User: The target is a DUF2017 domain-containing protein, with this sequence: MIVAGRSGGEGVRLVLEAEEAMLLSELADQVDSVLLLGEADDPALGRLLPNAYPDDRAAAKEFERYTRDSLVDGKRQAAQRVRDATAVDDGDDAVVQIELDESEAWGWLTFLTDLRLILAERVGVVEEGEPDADETRDDYLRAAYEWAGFVQGSMLEVLDPIST
The starting antibody Fv, numbered sequentially along each chain, is: VH: EVQLVESGGGLIQPGGSLRLSCAASGLTVSSLQMSWVRQAPGKGLEWVSVLYSNGRTSYAGSVKGRFTISRDNSKNTLYLQMNSLRAEDTAVYYCARFAILGGNSVWGQGTTVTVSS VL: DIQMTQSPSSLSASVGDRVTITCRASQSIGSSLNWYQQKPGKAPKLLIYAASSLKSGVPSRFSGSGSGTDFTLTISSLQPEDFATYYCQQYGLFSPYTFGPGTKVDIK

Modelled complex:
């Protein structure tokens, strides 16, 4: 994978191997599925959609539910854009080149944040947020977690090179 | 409610062809990974094929070259085209969506394919 | 490819018994494991996802534990409706989505 600034402007250019594009497409599909089909008590949804304040009024409950639905829709749209950008034809092994303007690139970063929150919940992140070292080599979901972090960090370096 | 309904099973002679259909409601097959799984009489579950959300396909070695998974987005329907059928293809065929990061795994009720002389 | 095994292949138990079923992967799969219940003539039903997460609507007598290569499904007090075959499934990001061979639980 190559992550670089766009020629002649702001934003990010991504060059993905076909397998990397397929991985992102499937992870985006899975994030969308958690948001659409996930159980209300799924701990991953609690991380994505935190309850800002306990509600003891009927009107306040309805207002909070409306806000939650808007957040879900936004997160689903971000995941769907990643899935669509990484779609390939069957048997196509060509590299996938993706040009993201600054707004699209920040949408991808939002998706990667959501993905990493879900993956961290599934791979059993310990109290201090550090996974067991022995499990990282043999766990496909942990490998996806680490890889998504690398992609996110690389994009941030292009978009905000001053950021710490 | 999310639902998957298979159809197209039946009795067929060896070497014959069938097309299985899986009609979906409450979810969109064009945006989700979908699989076919089969279960021979008295046996365990065997994954058969997957259509990934990006359009790529994969097949179990025992069916590769004979079976083709596809979808029709306008009908929200997944298909399994089965050619050159063999007696060992006799099974209940399920369409399924697996929860890989969590959420709900969805299965149809199955359609029976019997390959016999 | 990752091979999945289950033990025992079958067992007989009485109502109220604690039942333990094990599943082993040929290489580490972290927490990427589902447990299914299947009754005769029915599609499999998801019980546990991510090794230990109980699906909503599944009775609390079911629990899952383990990570890496060794996983356990426990039924703390067997009920008449729990007589079924139980399958583990490895679900990596890509196929094959390997199933264990199943464990049949019969009434004693």
């Amino acid at each position: 994978m190559i992550v670089a600034g766009r020629s002649g402007g702001e934003g990010v250019r991504l060059v993905l191997e076909a397998e990397e594009a397929m991985l992102l497409s499937e992870l985006a599909d899975q994030v969308d599925s958690v948001l659409l089909l996930g159980e209300a008590d799924d701990p991953a949804l609690g991380r994505l959609l935190p309850n800002a304040y306990p509600d003891d009024r009927a009107a306040a409950k309805e207002f909070e539910r409306y806000t939650r639905d808007s957040l879900v829709d936004g997160k689903r749209q971000a995941a769907q854009r990643v899935r669509d950008a990484t779609a390939v034809d069957d048997g196509d092994d060509a590299v996938v080149q993706i040009e993201l303007d600054e707004s699209e690139a920040w949408g991808w970063l939002t998706f990667l944040t959501d993905l990493r929150l879900i993956l961290a919940e599934r791979v059993g992140v310990v109290e201090e947020g550090e996974p067991d070292a022995d499990e990282t080599r043999d766990d496909y979901l942990r490998a996806a977690y680490e890889w998504a972090g690398f992609v996110q960090g690389s994009m941030l370096e292009v978009l905000d090179p001053i950021s710490t | 409610e999310v639902q998957l309904v298979e159809s197209g099973g039946g009795l067929i002679q060896p070497g014959g062809s069938l097309r299985l259909s899986c009609a979906a409601s409450g979810l969109t097959v064009s945006s989700l990974q979908m699989s076919w799984v089969r279960q021979a009489p008295g046996k365990g579950l065997e994954w058969v094929s997957v259509l990934y959300s990006n359009g790529r396909t994969s097949y179990a070695g025992s069916v590769k070259g004979r079976f083709t998974i596809s979808r029709d987005n306008s009908k929200n329907t997944l298909y399994l085209q089965m050619n050159s059928l063999r007696a060992e293809d006799t099974a209940v065929y399920y369409c399924a969506r697996f929860a890989i990061l969590g959420g709900n795994s969805v299965w149809g009720q199955g359609t029976t394919v019997t390959v016999s002389s | 490819d990752i091979q999945m095994t289950q033990s025992p292949s079958s067992l007989s138990a009485s109502v109220g018994d604690r039942v333990t079923i094990t599943c082993r992967a040929s290489q580490s799969i972290g927490s990427s494991l589902n447990w299914y219940q299947q009754k005769p003539g029915k599609a499999p039903k998801l019980l546990i996802y991510a090794a230990s997460s109980l699906k909503s609507g599944v009775p609390s007598r079911f629990s899952g534990s383990g990570s890496g290569t060794d996983f356990t499904l426990t039924i703390s007090s067997l009920q008449p409706e729990d007589f079924a075959t139980y399958y583990c499934q490895q679900y990596g990001l890509f196929s094959p989505y390997t199933f264990g061979p199943g464990t049949k639980v019969d009434i004693k």
All structures and binding outcomes here are predictions, with no measured affinities behind them.

The first trial pairs heavy S31->D with heavy L101->R. What happens?

Model: Computed binding drops sharply. In the starting design, heavy S31 only grazes target D29 and R83, while heavy L101 packs against Q30 and I118 and hydrogen-bonds through its backbone to Q30 and R122. The variant has no reliable pose. An arginine may be unwelcome near target R122, but either change could be responsible.

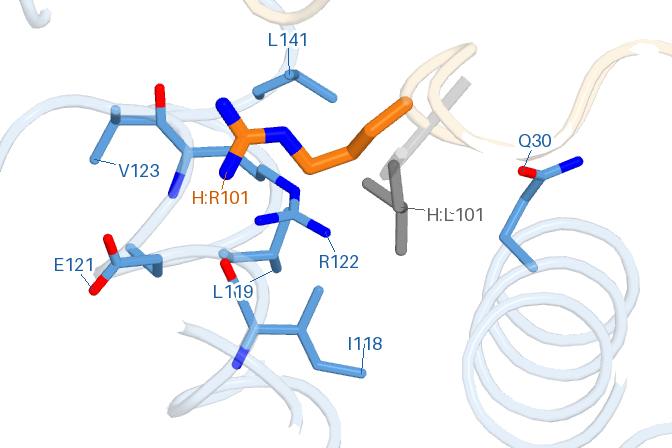
Heavy L101->R overlaid on the earlier pose near target Q30, I118 and R122, with the old side chain gray, the new one orange and target residues blue. The close-ups each come from a single predicted structure, whose polar contacts are dashed; the text goes by what most predictions agree on, which may be fewer bonds.

User: What about heavy F98->L?

Model: It scores far below the starting design, again without a dependable pose. Heavy F98 hardly reaches target Q30, so its contacts do not explain the loss.

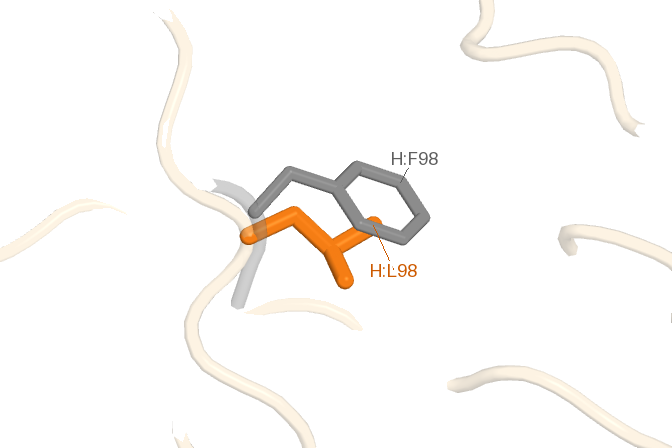
Heavy F98->L, with no target residue near enough to draw.

User: And heavy L32->R, in CDR-H1?

Model: Computed binding goes up greatly, making this the best design so far. The leucine only brushes target D29, whereas the arginine packs against it and forms salt bridges with D29 and D32. Pairing with these acidic helix residues probably outweighs the repulsion from nearby target R76 and R83.

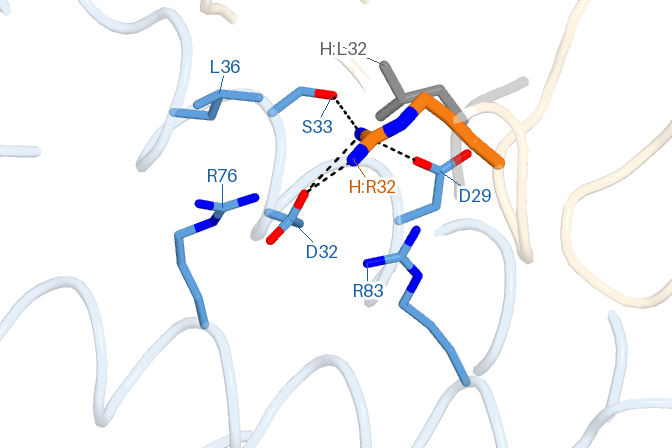
Heavy L32->R among target D29, D32, R76 and R83.

User: Keeping heavy R32, what do heavy S30->W and light A50->Y do?

Model: The pair scores about level with the best design so far, and neither is kept. Light Y50 reaches much further than alanine, packing on target R122, V123, D139 and L141 and hydrogen-bonding to D139. Heavy W30, however, loses the backbone hydrogen bond that serine makes to target R83. Gain and loss may cancel.

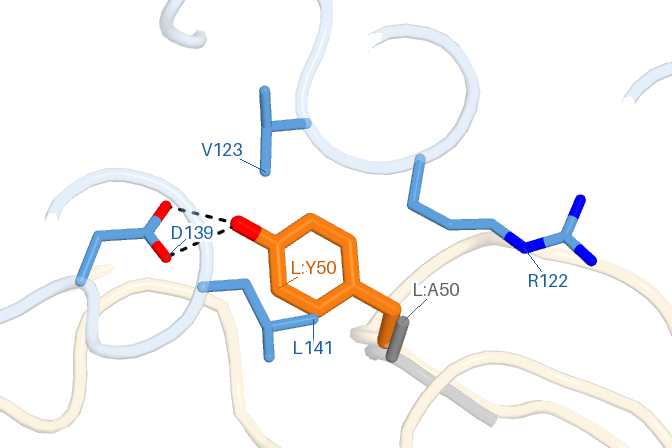
Light A50->Y beside target R122, V123, D139 and L141.

User: How do heavy S31->N and heavy Q33->T fare?

Model: They score above the best design so far, and both carry forward. Heavy N31 keeps serine's contacts with target R83 and adds a hydrogen bond to Q80. Heavy T33 retains the backbone bond to target D29 and adds a hydrogen bond to E26, although heavy Y52 and S53 give up some contact with E26. Short polar side chains seem to suit this polar surface, but the credit cannot be divided.

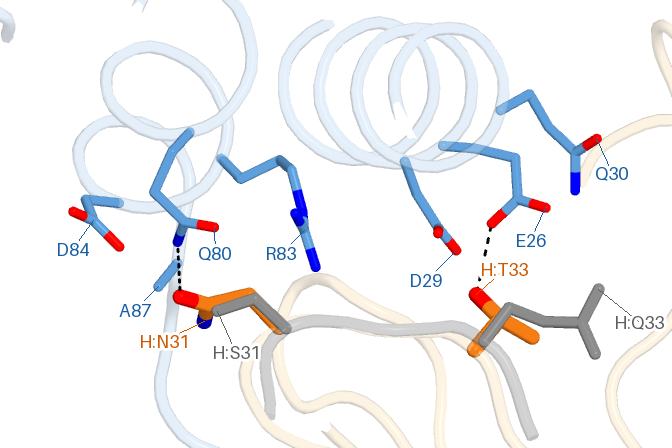
Heavy S31->N and Q33->T with target E26, D29, Q80 and R83.

User: Next come heavy G103->L and light S31->T.

Model: Computed binding holds steady, so neither stays. Heavy L103 packs against target D42 and R122, where glycine has only glancing contacts nearby. Light T31 loses serine's hydrogen bonds to target D139, which may offset the added packing.

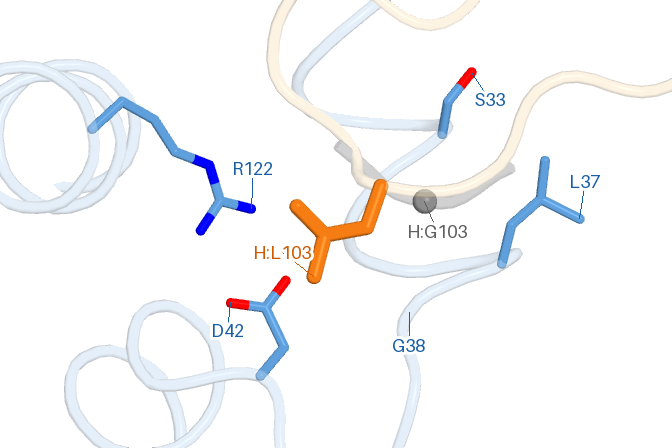
Heavy G103->L near target L37, D42 and R122.

User: What about heavy A99->E with heavy G102->L, both in CDR-H3?

Model: Computed binding goes up, and this becomes the best design so far. Both original residues scarcely meet the target. Heavy E99 now hydrogen-bonds to target S33, and heavy L102 packs on V34 and L37, while heavy L101 gains contact with L141. Covering that hydrophobic patch plausibly helps, though the trial isolates neither change.

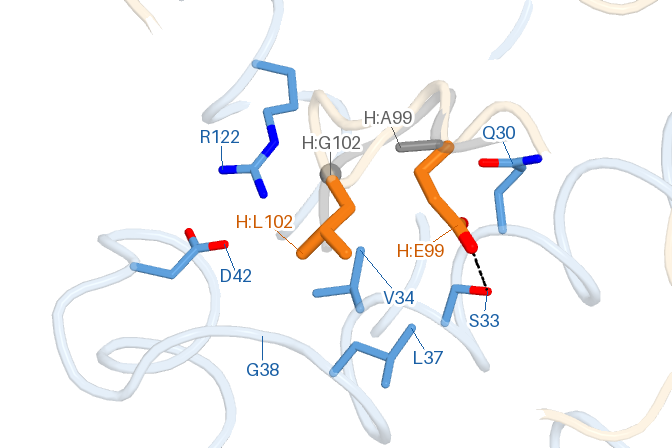
Heavy A99->E and G102->L by target S33, V34 and L37.

User: On that design, what comes of light S32->D and light G92->R?

Model: The variant scores about the same and is set aside. Light R92 packs against target Y140, which glycine only skims, while light D32 stays as peripheral as serine. The extra contact with Y140 brings no evident benefit.

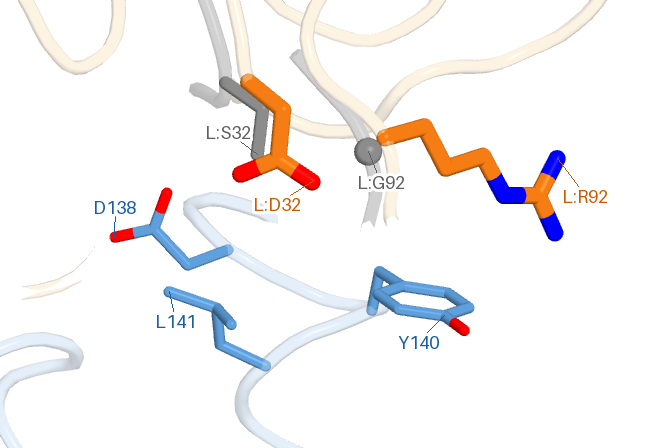
Light S32->D and G92->R near target D138, Y140 and L141.

User: And heavy R32->E together with light Q27->R?

Model: This scores far below the best design so far. Heavy E32 loses arginine's salt bridges to target D29 and D32 and its hydrogen bond to S33. The pose shifts, and heavy S30 and N31 lose their backbone bonds to target R83. Light position 27 has no stable contact before or after, so placing a negative charge by the target's aspartates is the likelier cause.

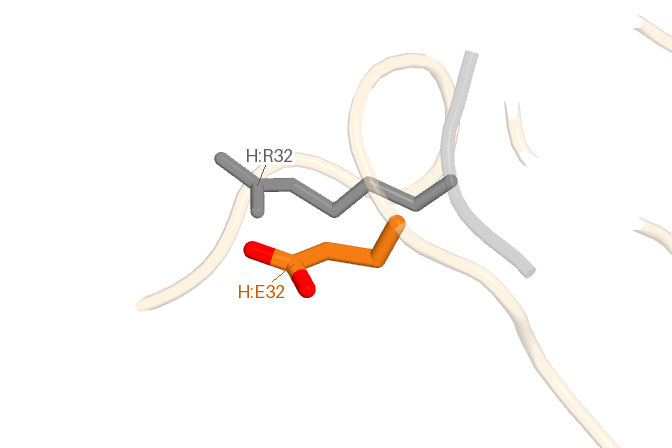
Heavy R32->E, with the old binder overlaid on the new pose and no target residue within drawing range.

User: How about heavy F98->I and light L93->I?

Model: Computed binding is essentially unchanged, and neither is adopted. Heavy I98 keeps the backbone bond to target Q30, so this design can do without the aromatic ring, despite the earlier result with leucine. Light I93 trades packing on target L27 for M22, L23, E26 and Y140, apparently an even exchange.

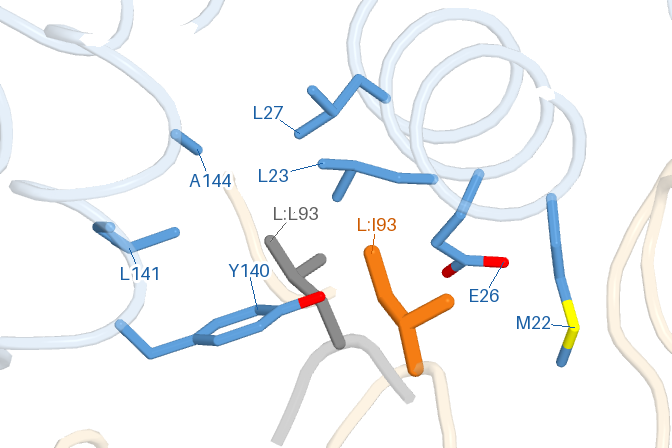
Light L93->I among target M22, L23, E26, L27 and Y140.

User: What does light S32->R do alone?

Model: It scores on a par with the best design so far and is left out. The arginine packs on target Y140, which serine hardly reaches, but forms no salt bridge with nearby D138 or D139.

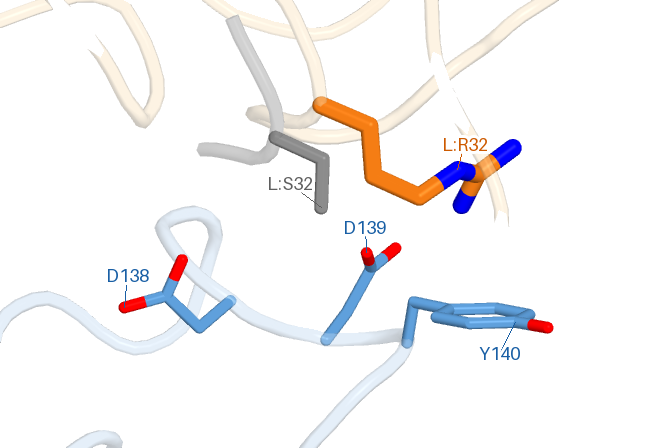
Light S32->R beside target D138, D139 and Y140.

User: And heavy R56->K with light L93->V?

Model: Computed binding stays about where it is, so both originals remain. Heavy K56 preserves the packing on target V88 and the bond to D92's backbone, but loses M22 and the salt bridge with D93. The smaller light V93 lets go of target L27. Either these contacts are dispensable, or new ones compensate, such as heavy I100 and light F94 on target Y140.

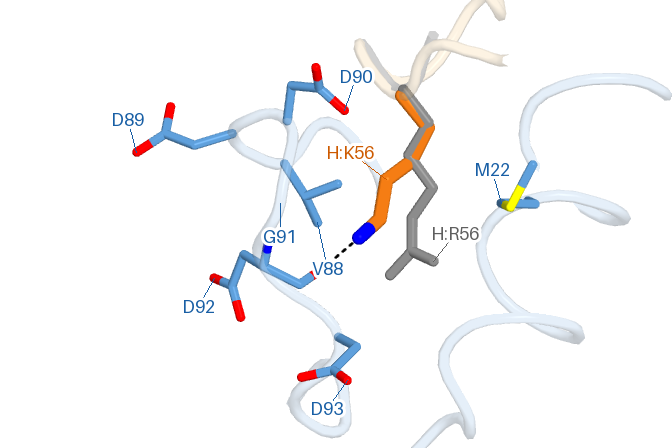
Heavy R56->K near target M22, V88, D92 and D93.

User: What follows from heavy N54->Y and light S28->I?

Model: Computed binding goes down steeply. Heavy N54, in CDR-H2, packs on target M22 and makes backbone hydrogen bonds with S25 and V88. Tyrosine keeps only the M22 contact, and the pose moves, breaking the bonds from heavy S30 and N31 to target R83. Light position 28 has no lasting contact in either form, so the likely problem is a ring too bulky for heavy position 54.

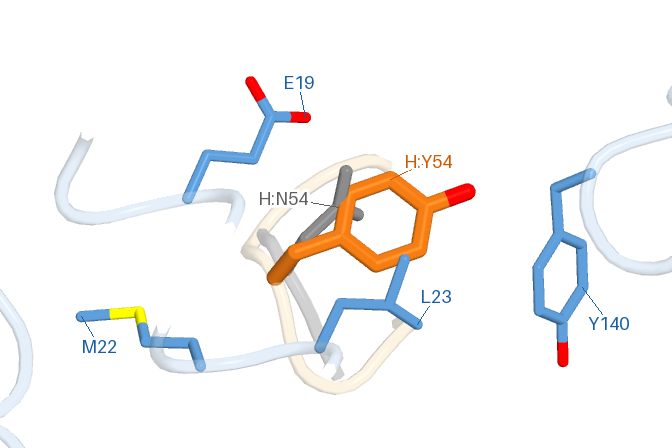
Heavy N54->Y, with the old binder overlaid on the new pose, near target E19, M22, L23 and Y140.

User: What about heavy N31->S with heavy F98->K?

Model: The score is comparable to that of the best design so far, which stands. Heavy S31 keeps asparagine's contacts with target R83 and hydrogen-bonds to Q80, so asparagine does not appear essential. Heavy K98 retains the bond to target Q30, as a backbone contact can with quite different side chains.

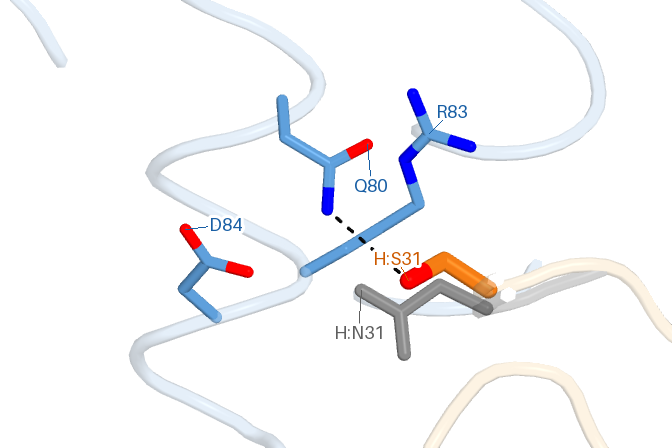
Heavy N31->S by target Q80, R83 and D84.

User: And light G30->R?

Model: Computed binding hardly moves, and the glycine stays. Arginine turns a faint contact into packing and a salt bridge with target D138. That residue lies in a loop, where flexibility and exposure to water may make an ion pair worth little.

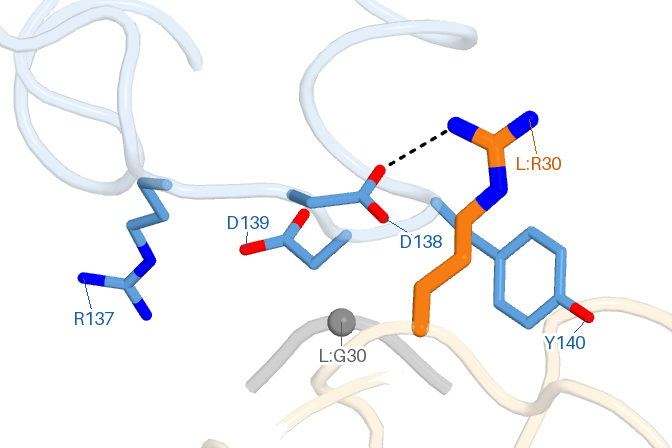
Light G30->R near target R137, D138, D139 and Y140.

User: How does light G92->A compare?

Model: It scores much like the best design so far and is not retained. The added methyl group packs on target Y140, which glycine only grazes. As with arginine here, touching that ring seems to add little.

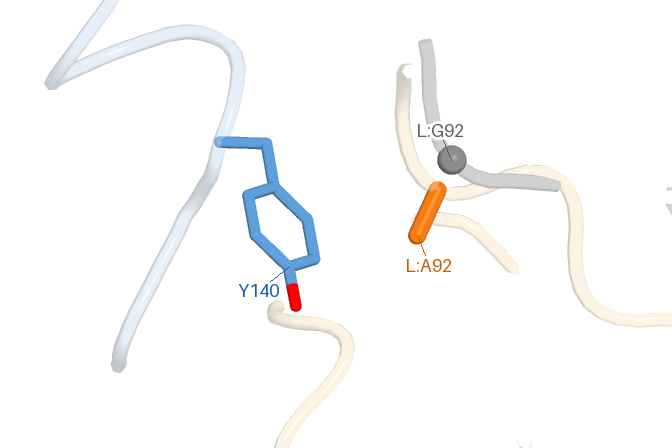
Light G92->A beside target Y140.

User: What happens with heavy N31->H and heavy L102->R?

Model: Computed binding is about the same, so neither carries forward. Heavy H31 keeps the contacts with target R83 and adds a hydrogen bond to D84. Heavy R102 still packs on target V34 and L37, adding contact with S33 and a bond to L37's backbone, while heavy E99 loses its bond to S33. Arginine's long carbon stem probably stands in for leucine.

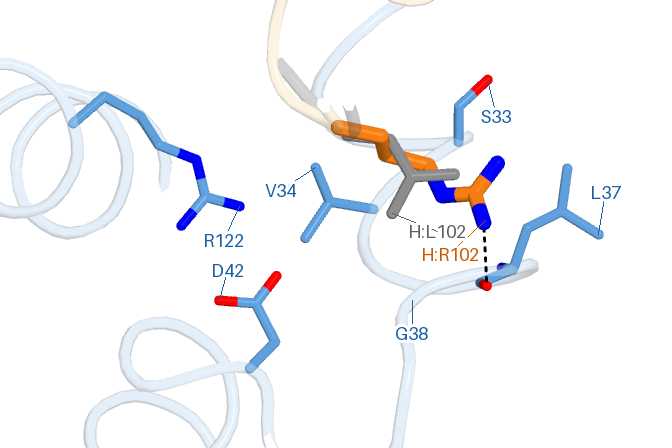
Heavy L102->R by target S33, V34 and L37.

User: Which design is best overall, and what does this target want?

Model: The best carries heavy S31->N, L32->R, Q33->T, A99->E and G102->L, with the light chain unchanged. It scores far above the start and has a confidently predicted interface.

Its sequence is: VH: EVQLVESGGGLIQPGGSLRLSCAASGLTVSNRTMSWVRQAPGKGLEWVSVLYSNGRTSYAGSVKGRFTISRDNSKNTLYLQMNSLRAEDTAVYYCARFEILLGNSVWGQGTTVTVSS VL: DIQMTQSPSSLSASVGDRVTITCRASQSIGSSLNWYQQKPGKAPKLLIYAASSLKSGVPSRFSGSGSGTDFTLTISSLQPEDFATYYCQQYGLFSPYTFGPGTKVDIK

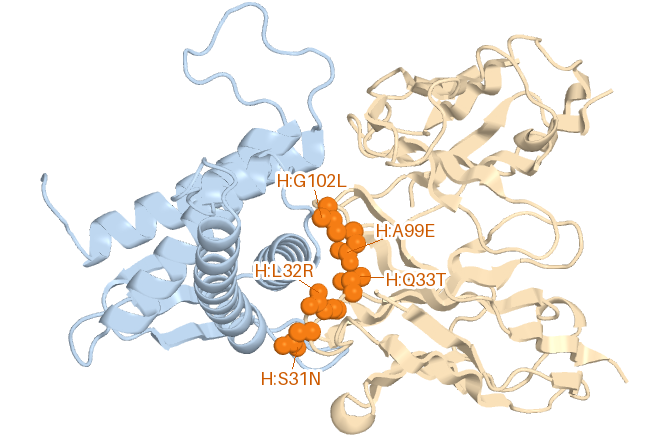
The whole final complex, with the target pale blue, the binder pale orange and the changed side chains as orange spheres.

The predictions favor a heavy chain settled along the target helix from M22 to L37. The clearest preference is arginine at heavy 32, pairing with target D29 and D32, with heavy R97 also engaging D29. Around it, they favor polar residues: threonine at heavy 33 for target E26, and asparagine, serine or histidine at heavy 31 against R83. Compact heavy N54 sits by target S25 and V88.

In CDR-H3, the favored design has heavy E99 bonding to target S33, heavy I100 and L101 gripping Q30, and a side chain long enough at heavy 102 to cover V34 and L37. Light L93 and F94 supply hydrophobic contact with target L27 and L23, but extra light-chain contacts around D138 to Y140 bring no clear computed gain.

The predictions argue against leucine at heavy 98. With less certainty, because these come in paired changes, they also argue against an acid at heavy 32, a bulky ring at heavy 54, and heavy D31 combined with R101.